Interviewer: How does a small antibody domain hold a surface that is greasy in one spot and polar or charged in the next? That is the problem posed by this face of an alpha/beta hydrolase from Coprococcus eutactus, where exposed tryptophan and phenylalanine rings sit among asparagines, a serine and acidic side chains. The binder is a nanobody, a single antibody domain that reaches its target mostly through three loops, CDR1, CDR2 and CDR3. Both chains are numbered sequentially from their first residue.

The target sequence: MQDVILVSIEYPNSYNYDVIRKRDLQTNPDSFLHFIVDNLIPYLEEIYSVNPENMTLTGHSLGGYWAYYALFHNDTIGKNTFTNYYIGSPSMWANTGGKFMSTYEDEYYNRTQTLNANVYVTVGADEDKNFIFSIENFYNDLQGRNYSGLNLTYEKIEGYDHNTVFKPSIKNTLLMFYKKDSE
The starting nanobody: QVQLVESGGGLVQAGASLRLSCAASGSISDGYNVILGWYRQAPGKQRELVAAINAKGTNTNYADSVKGRFTISRDRAKNMVYLQMNSLKPEDTAVYYCNFWILEDGEPHESWGQGTQVTVSS

A model of the two together, with the target as the first chain:
């Protein structure tokens, strides 16, 4: 395993975590991506030695919805910062002002048929069947685009539910994107 | 609110075909938060999924017991969901229910039709 810096974005002790989470991940996803690429990443680069060509963005549940948003805006807001994406149990039911994720993907596809990214999508096999199906529906549609440069992988992980699947998924993410090649 | 009305049930002999129809009233979005489906319930058994289809009609899922024999489809213009049942067996005997599933703000909501009886005699 290569040396990896793991950064978790937490909110301060505010009186309404659900409102702030929804604001950043669903209502104003653009502003949150701006914060990460314009403020957080430069700050971390002052403190740590990071490899700018192997940056991974992770998100789970509503954060997974947002991680898809970041994927389809990496060429604009994201400033081509991220190469790898872990997208866990994404809330495909979510929308931003009536726009579902398919609209953002359509807009991306209309700009270019190249998506240079490694994308790992997971869901727990014990999650709600229709929730799983909604995730698979978007994954299948994305795969059917045949984007040049896209390495897209899906795993339904047996024995895990919505609240437990993150841990095995992040282990696989680290092994997939940060394993040592040769010494 | 989405209302569902099934039709097309009846008594048939084993090996026959039958087509179930589900008319939906109300607006159904093409979002990834909507799944339409057919369930069935035999006497003394729990209701089980038979087939599911996304709102756009592009992705389907089937119970193992019906794969290769049943086909779910959607006519978006007519707001219809169909279940084509071929090579019917006595174990397919059940009340068949049309289902509308929607997830809004993390909360699932379902609508069900009243059901249509399918009876398959040997």
């Amino acid at each position: 395993m290569q040396d990896v810096i793991l950064v978790s974005i937490e909110y301060p002790n505010s009186y309404n975590y659900d409102v702030i989470r929804k604001r950043d991940l669903q209502t104003n996803p653009d502003s949150f991506l701006h914060f990460i690429v314009d403020n957080l990443i430069p700050y971390l680069e002052e403190i740590y030695s990071v490899n700018p060509e192997n940056m991974t963005l992770t998100g789970h549940s509503l954060g997974g919805y947002w991680a898809y948003y970041a994927l389809f805006h990496n060429d604009t807001i994201g400033k081509n910062t991220f190469t790898n994406y872990y997208i866990g149990s994404p809330s495909m039911w979510a929308n931003t002002g009536g726009k579902f994720m398919s609209t953002y993907e359509d807009e991306y596809y209309n700009r270019t048929q190249t998506l240079n990214a490694n994308v790992y999508v997971t869901v727990g096999a014990d999650e709600d069947k229709n929730f799983i199906f909604s995730i698979e529906n978007f994954y299948n549609d994305l795969q059917g685009r045949n984007y040049s440069g896209l390495n897209l992988t899906y795993e339904k992980i047996e024995g895990y539910d919505h609240n437990t699947v993150f841990k095995p998924s992040i282990k696989n993410t680290l092994l997939m994107f940060y394993k040592k090649d040769s010494e | 609110q989405v209302q569902l009305v099934e039709s097309g049930g009846g008594l048939v002999q084993a090996g026959a075909s039958l087509r179930l129809s589900c008319a939906a009233s109300g607006s159904i979005s093409d979002g990834y938060n909507v799944i339409l489906g057919w369930y069935r319930q035999a006497p003394g058994k729990q209701r089980e999924l038979v087939a599911a289809i996304n709102a756009k009609g592009t992705n389907t899922n089937y119970a193992d017991s019906v794969k290769g024999r049943f086909t779910i489809s959607r006519d978006r213009a007519k707001n219809m969901v169909y279940l084509q049942m071929n090579s019917l067996k006595p174990e397919d005997t059940a009340v068949y229910y049309c289902n509308f599933w929607i997830l809004e703000d993390g909360e699932p909501h379902e609508s069900w039709g009243q059901g249509t009886q399918v009876t398959v005699s040997s």

What does the starting design do at this site?

Designer: Everything I can say about it is computed, structures and binding outcomes alike; nothing has been measured. In the model, the binder's Tyr32 in CDR1 lies against the target's Met92, Ser102, Asn137 and Phe138 and hydrogen-bonds to Asp141. Ile35, also in CDR1, sits against Asn130 and Phe133. From CDR2, Asn59 touches Phe133 and Asn137 and hydrogen-bonds to Asp141. In CDR3, Leu103 rests on the target's Trp93, and Asp105 forms a salt bridge with Lys22.

Interviewer: Trial 1 makes two changes in CDR3: glutamate in place of Leu103 and aspartate in place of Gly106. How does the pair fare?

Designer: Together they are predicted to improve binding by a large margin, so the double mutant becomes the baseline. Glu103 keeps the contact with Trp93 that Leu103 had. Gly106 was only grazing that tryptophan, whereas Asp106 lies against it and hydrogen-bonds to it. Elsewhere, the binder's Thr58 gains a hydrogen bond to Asp141, and Asn59 gains one to the backbone of Asn137. A likely reason is that acidic side chains suit this edge of the site better than a greasy one and a bare glycine, but the trial cannot divide the credit.

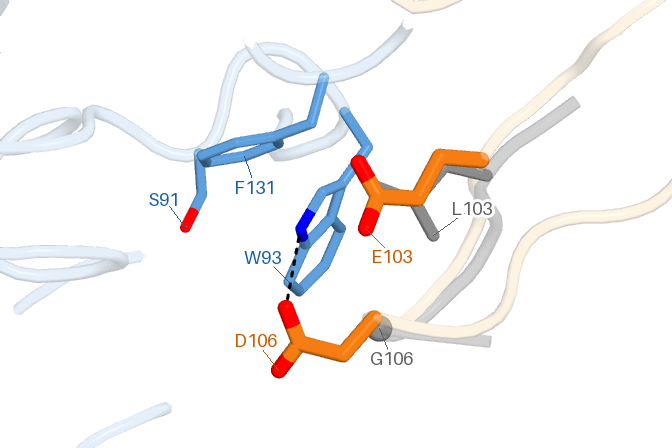
Trial 1: glutamate in place of Leu103 and aspartate in place of Gly106, old side chains gray and new ones orange, with the target's Ser91, Trp93 and Phe131 in blue. These views use one predicted model apiece and draw its polar contacts as dashes; some don't hold up in repeat predictions, and the text doesn't count them.

Interviewer: Trial 2 stays in CDR3, with arginine in place of Glu104 and alanine in place of Asp105. What happens?

Designer: This is a far poorer predicted binder, and the baseline stands. Before the changes, Asp105 rests on Trp93 and Glu104 just reaches it. Afterwards the model finds no placement of the binder that it can trust, so there are no new contacts to interpret. Two negative charges are gone and a positive one has arrived, which may suit a region containing the target's Lys22 badly. Which change does more harm is unknown.

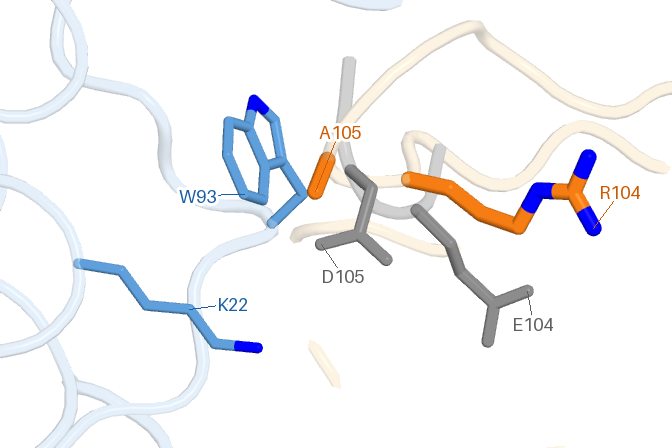
Trial 2: arginine in place of Glu104 and alanine in place of Asp105, with the target's Lys22 and Trp93.

Interviewer: Trial 3 is a single change in CDR1, serine in place of Gly31. Does it matter?

Designer: Hardly: predicted binding is about the same, and the baseline is kept. Gly31 has no lasting contact with the target, while Ser31 settles against Phe100. A small polar side chain probably has little to offer an aromatic ring, which would explain why the extra contact brings no visible gain.

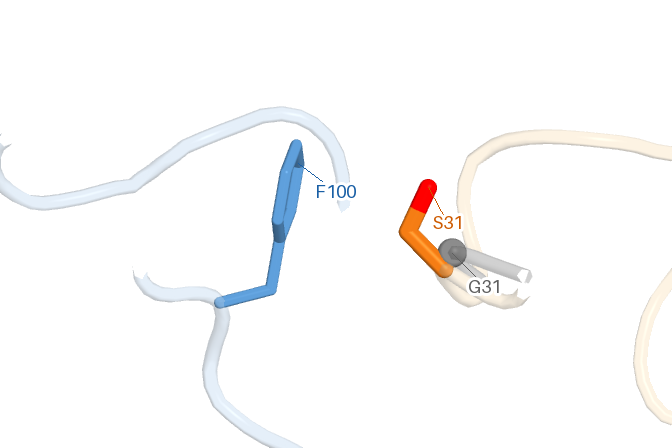
Trial 3: serine in place of Gly31, with the target's Phe100.

Interviewer: Trial 4 returns to CDR3 for one change, glycine in place of Asp105. What do the predictions say?

Designer: They expect binding to be impaired severely, so the change is not carried forward. Asp105 lies against Trp93; Gly105 has only a trace of that contact. The effects spread, too: Tyr32 no longer sits against Asp141, and Asn59 loses its hydrogen bond to Asn140. Since this is the only change, the loss belongs to position 105. Glycine takes away both the side chain and its negative charge, and either could matter.

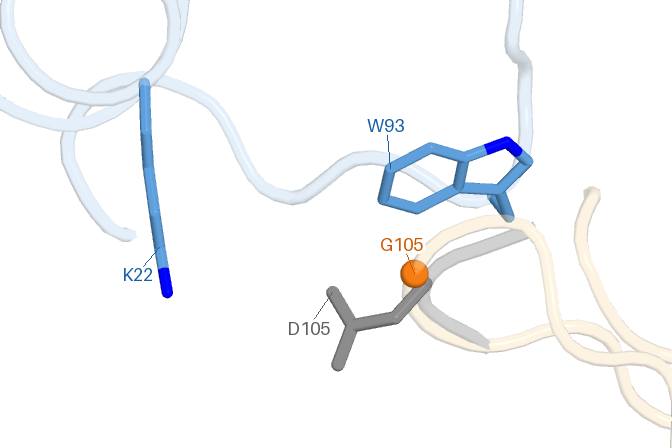
Trial 4: glycine in place of Asp105, with the target's Lys22 and Trp93.

Interviewer: Trial 5 puts proline in place of Tyr32 in CDR1 and aspartate in place of Glu104 in CDR3. And the result?

Designer: A much poorer predicted binder; the baseline remains. Tyr32 spans Met92, Ser102, Asn137, Phe138 and Asp141, with a hydrogen bond to the last. Pro32 touches Phe100 instead. Glu104 had only a marginal contact with Trp93, and Asp104 has none that lasts. Some contacts appear, such as Trp101 against Trp93, but Thr58 and Asn59 lose hydrogen bonds. Proline has neither an aromatic ring nor a hydroxyl, so it probably cannot do tyrosine's double job, though the change at 104 came along with it.

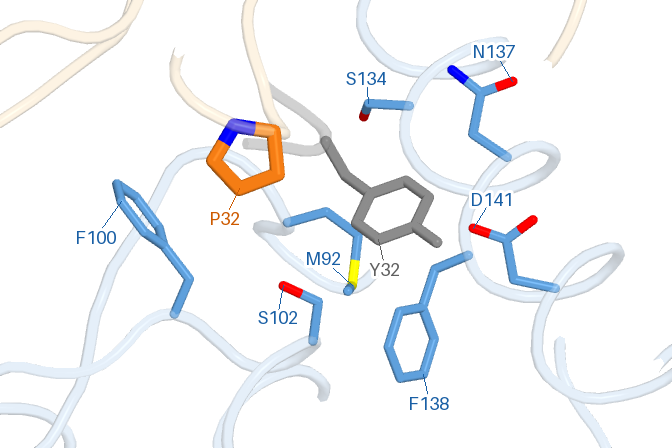
Trial 5: proline in place of Tyr32, with the target's Met92, Phe100, Ser102, Ser134, Asn137, Phe138 and Asp141.

Interviewer: Trial 6 pairs valine in place of Ile35, in CDR1, with arginine in place of His109, in CDR3. Better or poorer?

Designer: Poorer, plainly though not drastically, by prediction, and the baseline holds. Ile35 touches Asn130, Phe133 and Ser134; Val35 keeps the first two and loses Ser134. Tyr32 also lets go of Met92. Position 109 has no lasting contact with the target before or after. Valine is slightly smaller than isoleucine, so it may fill the space less well, but the arginine's share cannot be ruled out.

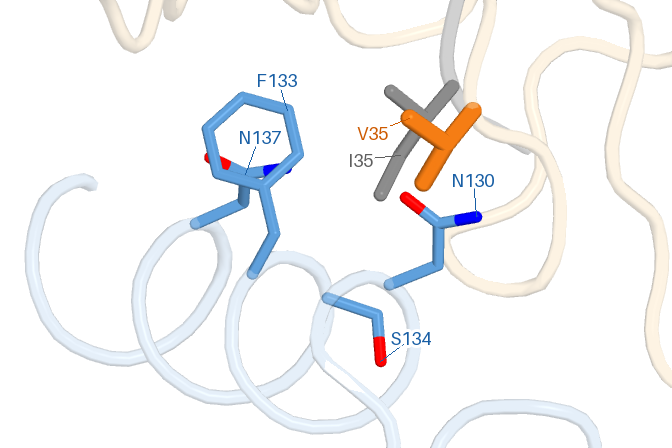
Trial 6: valine in place of Ile35, with the target's Asn130, Phe133, Ser134 and Asn137.

Interviewer: Trial 7 moves to CDR2, with leucine in place of Lys56 and asparagine in place of Thr60. How does that turn out?

Designer: Binding is predicted to be badly impaired, and neither change is kept. Lys56 only brushes Ser102, and Thr60 only brushes Phe133, yet with both replaced the model cannot place the binder reliably. Contacts this slight do not explain so large a drop.

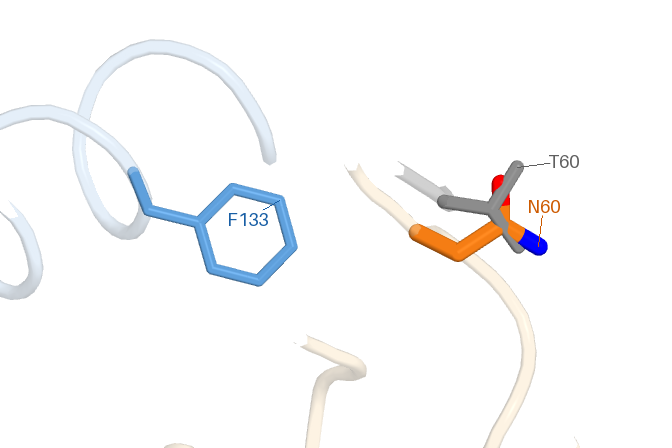
Trial 7: asparagine in place of Thr60, with the target's Phe133.

Interviewer: Trial 8 combines threonine in place of Asn54, in CDR2, with glycine in place of Asp106, in CDR3. What comes of it?

Designer: The combination is a poorer predicted binder, by a clear but not extreme margin, so the baseline is unchanged. Thr54 keeps Asn54's contact with Asn137 and adds one with Phe133. Gly106, by contrast, gives up the hydrogen bond to Trp93 and nearly all contact with it. Ile35 also loses Ser134. The missing acidic side chain at 106 is a plausible cause, but the threonine may contribute.

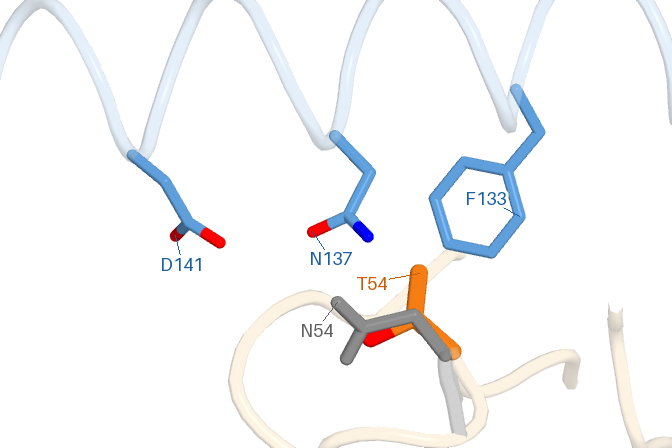
Trial 8: threonine in place of Asn54, with the target's Phe133, Asn137 and Asp141.

Interviewer: Trial 9 has leucine in place of Ile53, in CDR2, and threonine in place of Asp105, in CDR3. Where does that lead?

Designer: To a much poorer predicted binder, and the baseline stays. Position 53 only skims Phe133 with either side chain. At 105, threonine keeps little of aspartate's contact with Trp93. Tyr32 loses Met92 and Asn137, and Asn33 loses Trp93. New contacts form, including a hydrogen bond from Tyr39 to Asn130, without rescuing the prediction. Threonine is polar but uncharged, so the lost negative charge may be what counts, with the leucine's part unresolved.

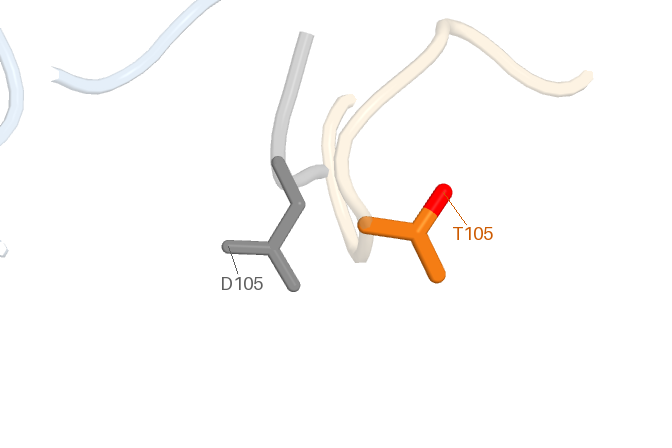
Trial 9: threonine in place of Asp105, with the old binder laid onto the new pose and no target residue close enough to be drawn.

Interviewer: Trial 10 is one change in CDR2, serine in place of Asn59. What is its effect?

Designer: It is predicted to impair binding strongly, so asparagine stays in the baseline. Asn59 lies against Asn137 and hydrogen-bonds to that residue's backbone, to Asn140 and to Asp141. Ser59 has only faint contact with Asn137, Asp141 and Phe133. Thr58 loses its hydrogen bond to Asp141 as well. Serine is polar but shorter, and probably cannot reach the same partners.

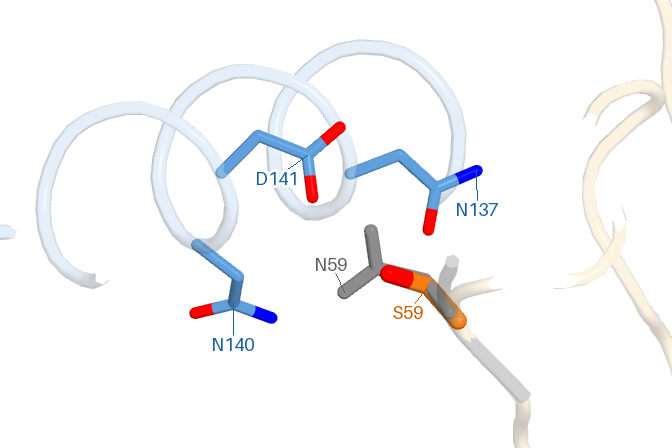
Trial 10: serine in place of Asn59, with the target's Asn137, Asn140 and Asp141.

Interviewer: Trial 11 makes the same kind of swap nearby in CDR2: serine in place of Asn54. Same story?

Designer: No, this one is a better predicted binder, by a clear margin, and it becomes the new baseline. Yet the listed contact is the same before and after: residue 54 rests on Asn137. Serine's smaller size may suit the spot, but the contacts themselves do not explain the gain.

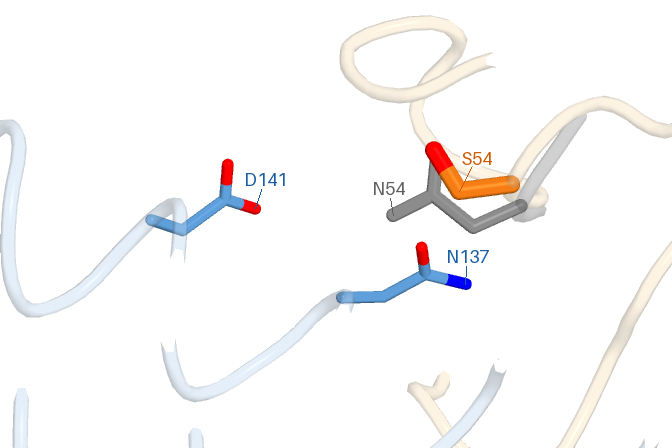
Trial 11: serine in place of Asn54, with the target's Asn137 and Asp141.

Interviewer: Trial 12 puts isoleucine at two positions, in place of Tyr32 in CDR1 and of Asp105 in CDR3. What is predicted?

Designer: A severe loss of binding; the baseline is untouched. Tyr32 still has its broad contacts and its hydrogen bond to Asp141, while Asp105 now only skims Trp93. With both replaced, the binder has no dependable modelled position. Isoleucine is greasy but offers no hydroxyl at 32 and no charge at 105, which probably hurts, though the two effects cannot be separated.

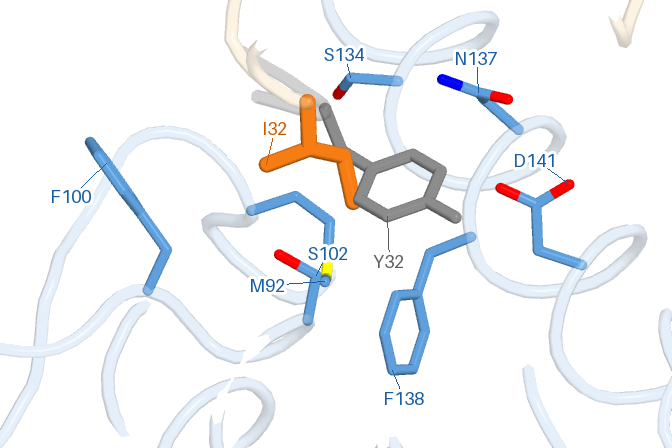
Trial 12: isoleucine in place of Tyr32, with the target's Met92, Phe100, Ser102, Ser134, Asn137, Phe138 and Asp141.

Interviewer: Trial 13 sets glycine in place of Ile35, in CDR1, and isoleucine in place of Thr60, in CDR2. The outcome?

Designer: This pair is a far poorer predicted binder and is dropped. Ile35 touches Asn130, Phe133 and Ser134; Gly35 holds none of them. Thr60's faint touch on Phe133 also goes. Ser54 loses Asn137, and Trp101 loses Phe131. Removing a greasy side chain beside a phenylalanine is a likely part of the damage, with the isoleucine's share unknown.

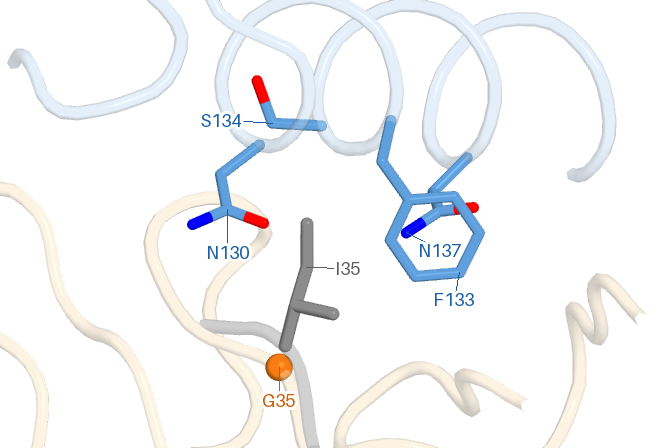
Trial 13: glycine in place of Ile35, with the target's Asn130, Phe133, Ser134 and Asn137.

Interviewer: Trial 14 has valine in place of Asn33, in CDR1, and tyrosine in place of Asp106, in CDR3. How does the model respond?

Designer: By shifting the whole binder, and with a large predicted loss of binding; the baseline stays. Asn33 and Asp106 both rest on Trp93. Val33 has no lasting contact, and Tyr106 lands on Gln26 instead. Val34 and Trp101 move onto Trp93, but Tyr32 loses Met92, Ser102 and Asn137. A bulky, uncharged tyrosine may not fit where a small acid sat, though the valine could also be driving the shift.

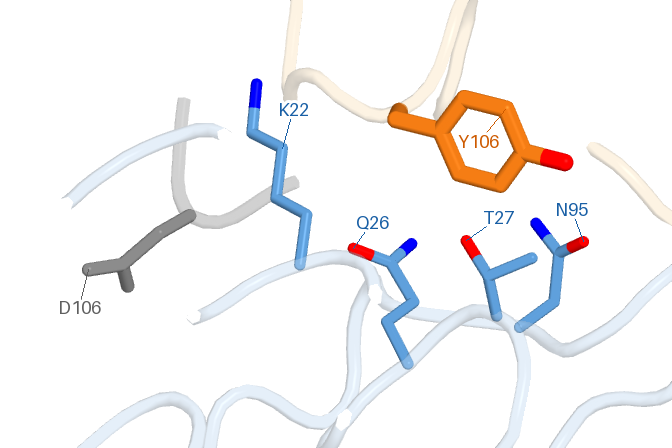
Trial 14: tyrosine in place of Asp106, with the old binder laid onto the new pose and the target's Lys22, Gln26, Thr27 and Asn95.

Interviewer: Trial 15 puts leucine in place of Glu103, restoring the starting residue at that one position. What changes?

Designer: Predicted binding drops sharply, so glutamate stays. Leu103 actually touches more of the target, reaching Phe131 as well as Trp93. But Tyr32 loses Met92, Ile35 loses Ser134, and Trp101 loses Phe131. The acid's charge or polarity probably matters more here than greasy contact.

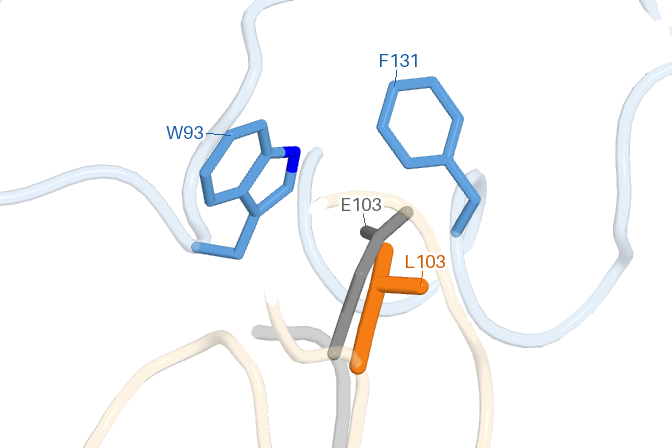
Trial 15: leucine in place of Glu103, with the target's Trp93 and Phe131.

Interviewer: So which design stands at the end?

Designer: The baseline from trial 11, with Glu103, Asp106 and Ser54. It is a far better predicted binder than the starting design.

The final nanobody: QVQLVESGGGLVQAGASLRLSCAASGSISDGYNVILGWYRQAPGKQRELVAAISAKGTNTNYADSVKGRFTISRDRAKNMVYLQMNSLKPEDTAVYYCNFWIEEDDEPHESWGQGTQVTVSS

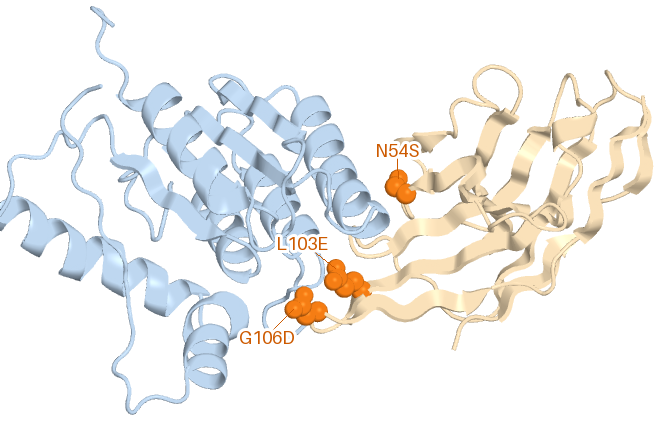
The whole final complex, target pale blue and binder pale orange, with the side chains that differ from the start shown as orange spheres.

Interviewer: What does this target want from a binder?

Designer: The predictions favor a polar anchor, a greasy contact and an acidic edge. The clearest anchor is Asn59, whose side chain hydrogen-bonds around Asn137, Asn140 and Asp141; shortening it to serine is costly on its own. Tyr32 appears to need both its ring and its hydroxyl, since proline and isoleucine both fail there, though always alongside another change. Ile35 looks best as a full-sized greasy side chain against Phe133, with the same caveat.

Facing Trp93, the predictions favor acids. Glu103 and Asp105 are each supported by a single change, and Asp106 by paired changes only. Avoid leucine at 103 and the loss of aspartate at 105; glycine and tyrosine at 106 look unpromising. At 54, small serine is favored over asparagine, for reasons the contacts do not show. Position 31 tolerates serine. Lys56 and Thr60 are best left alone for now, because changing them together is predicted to be costly and the model does not reveal why.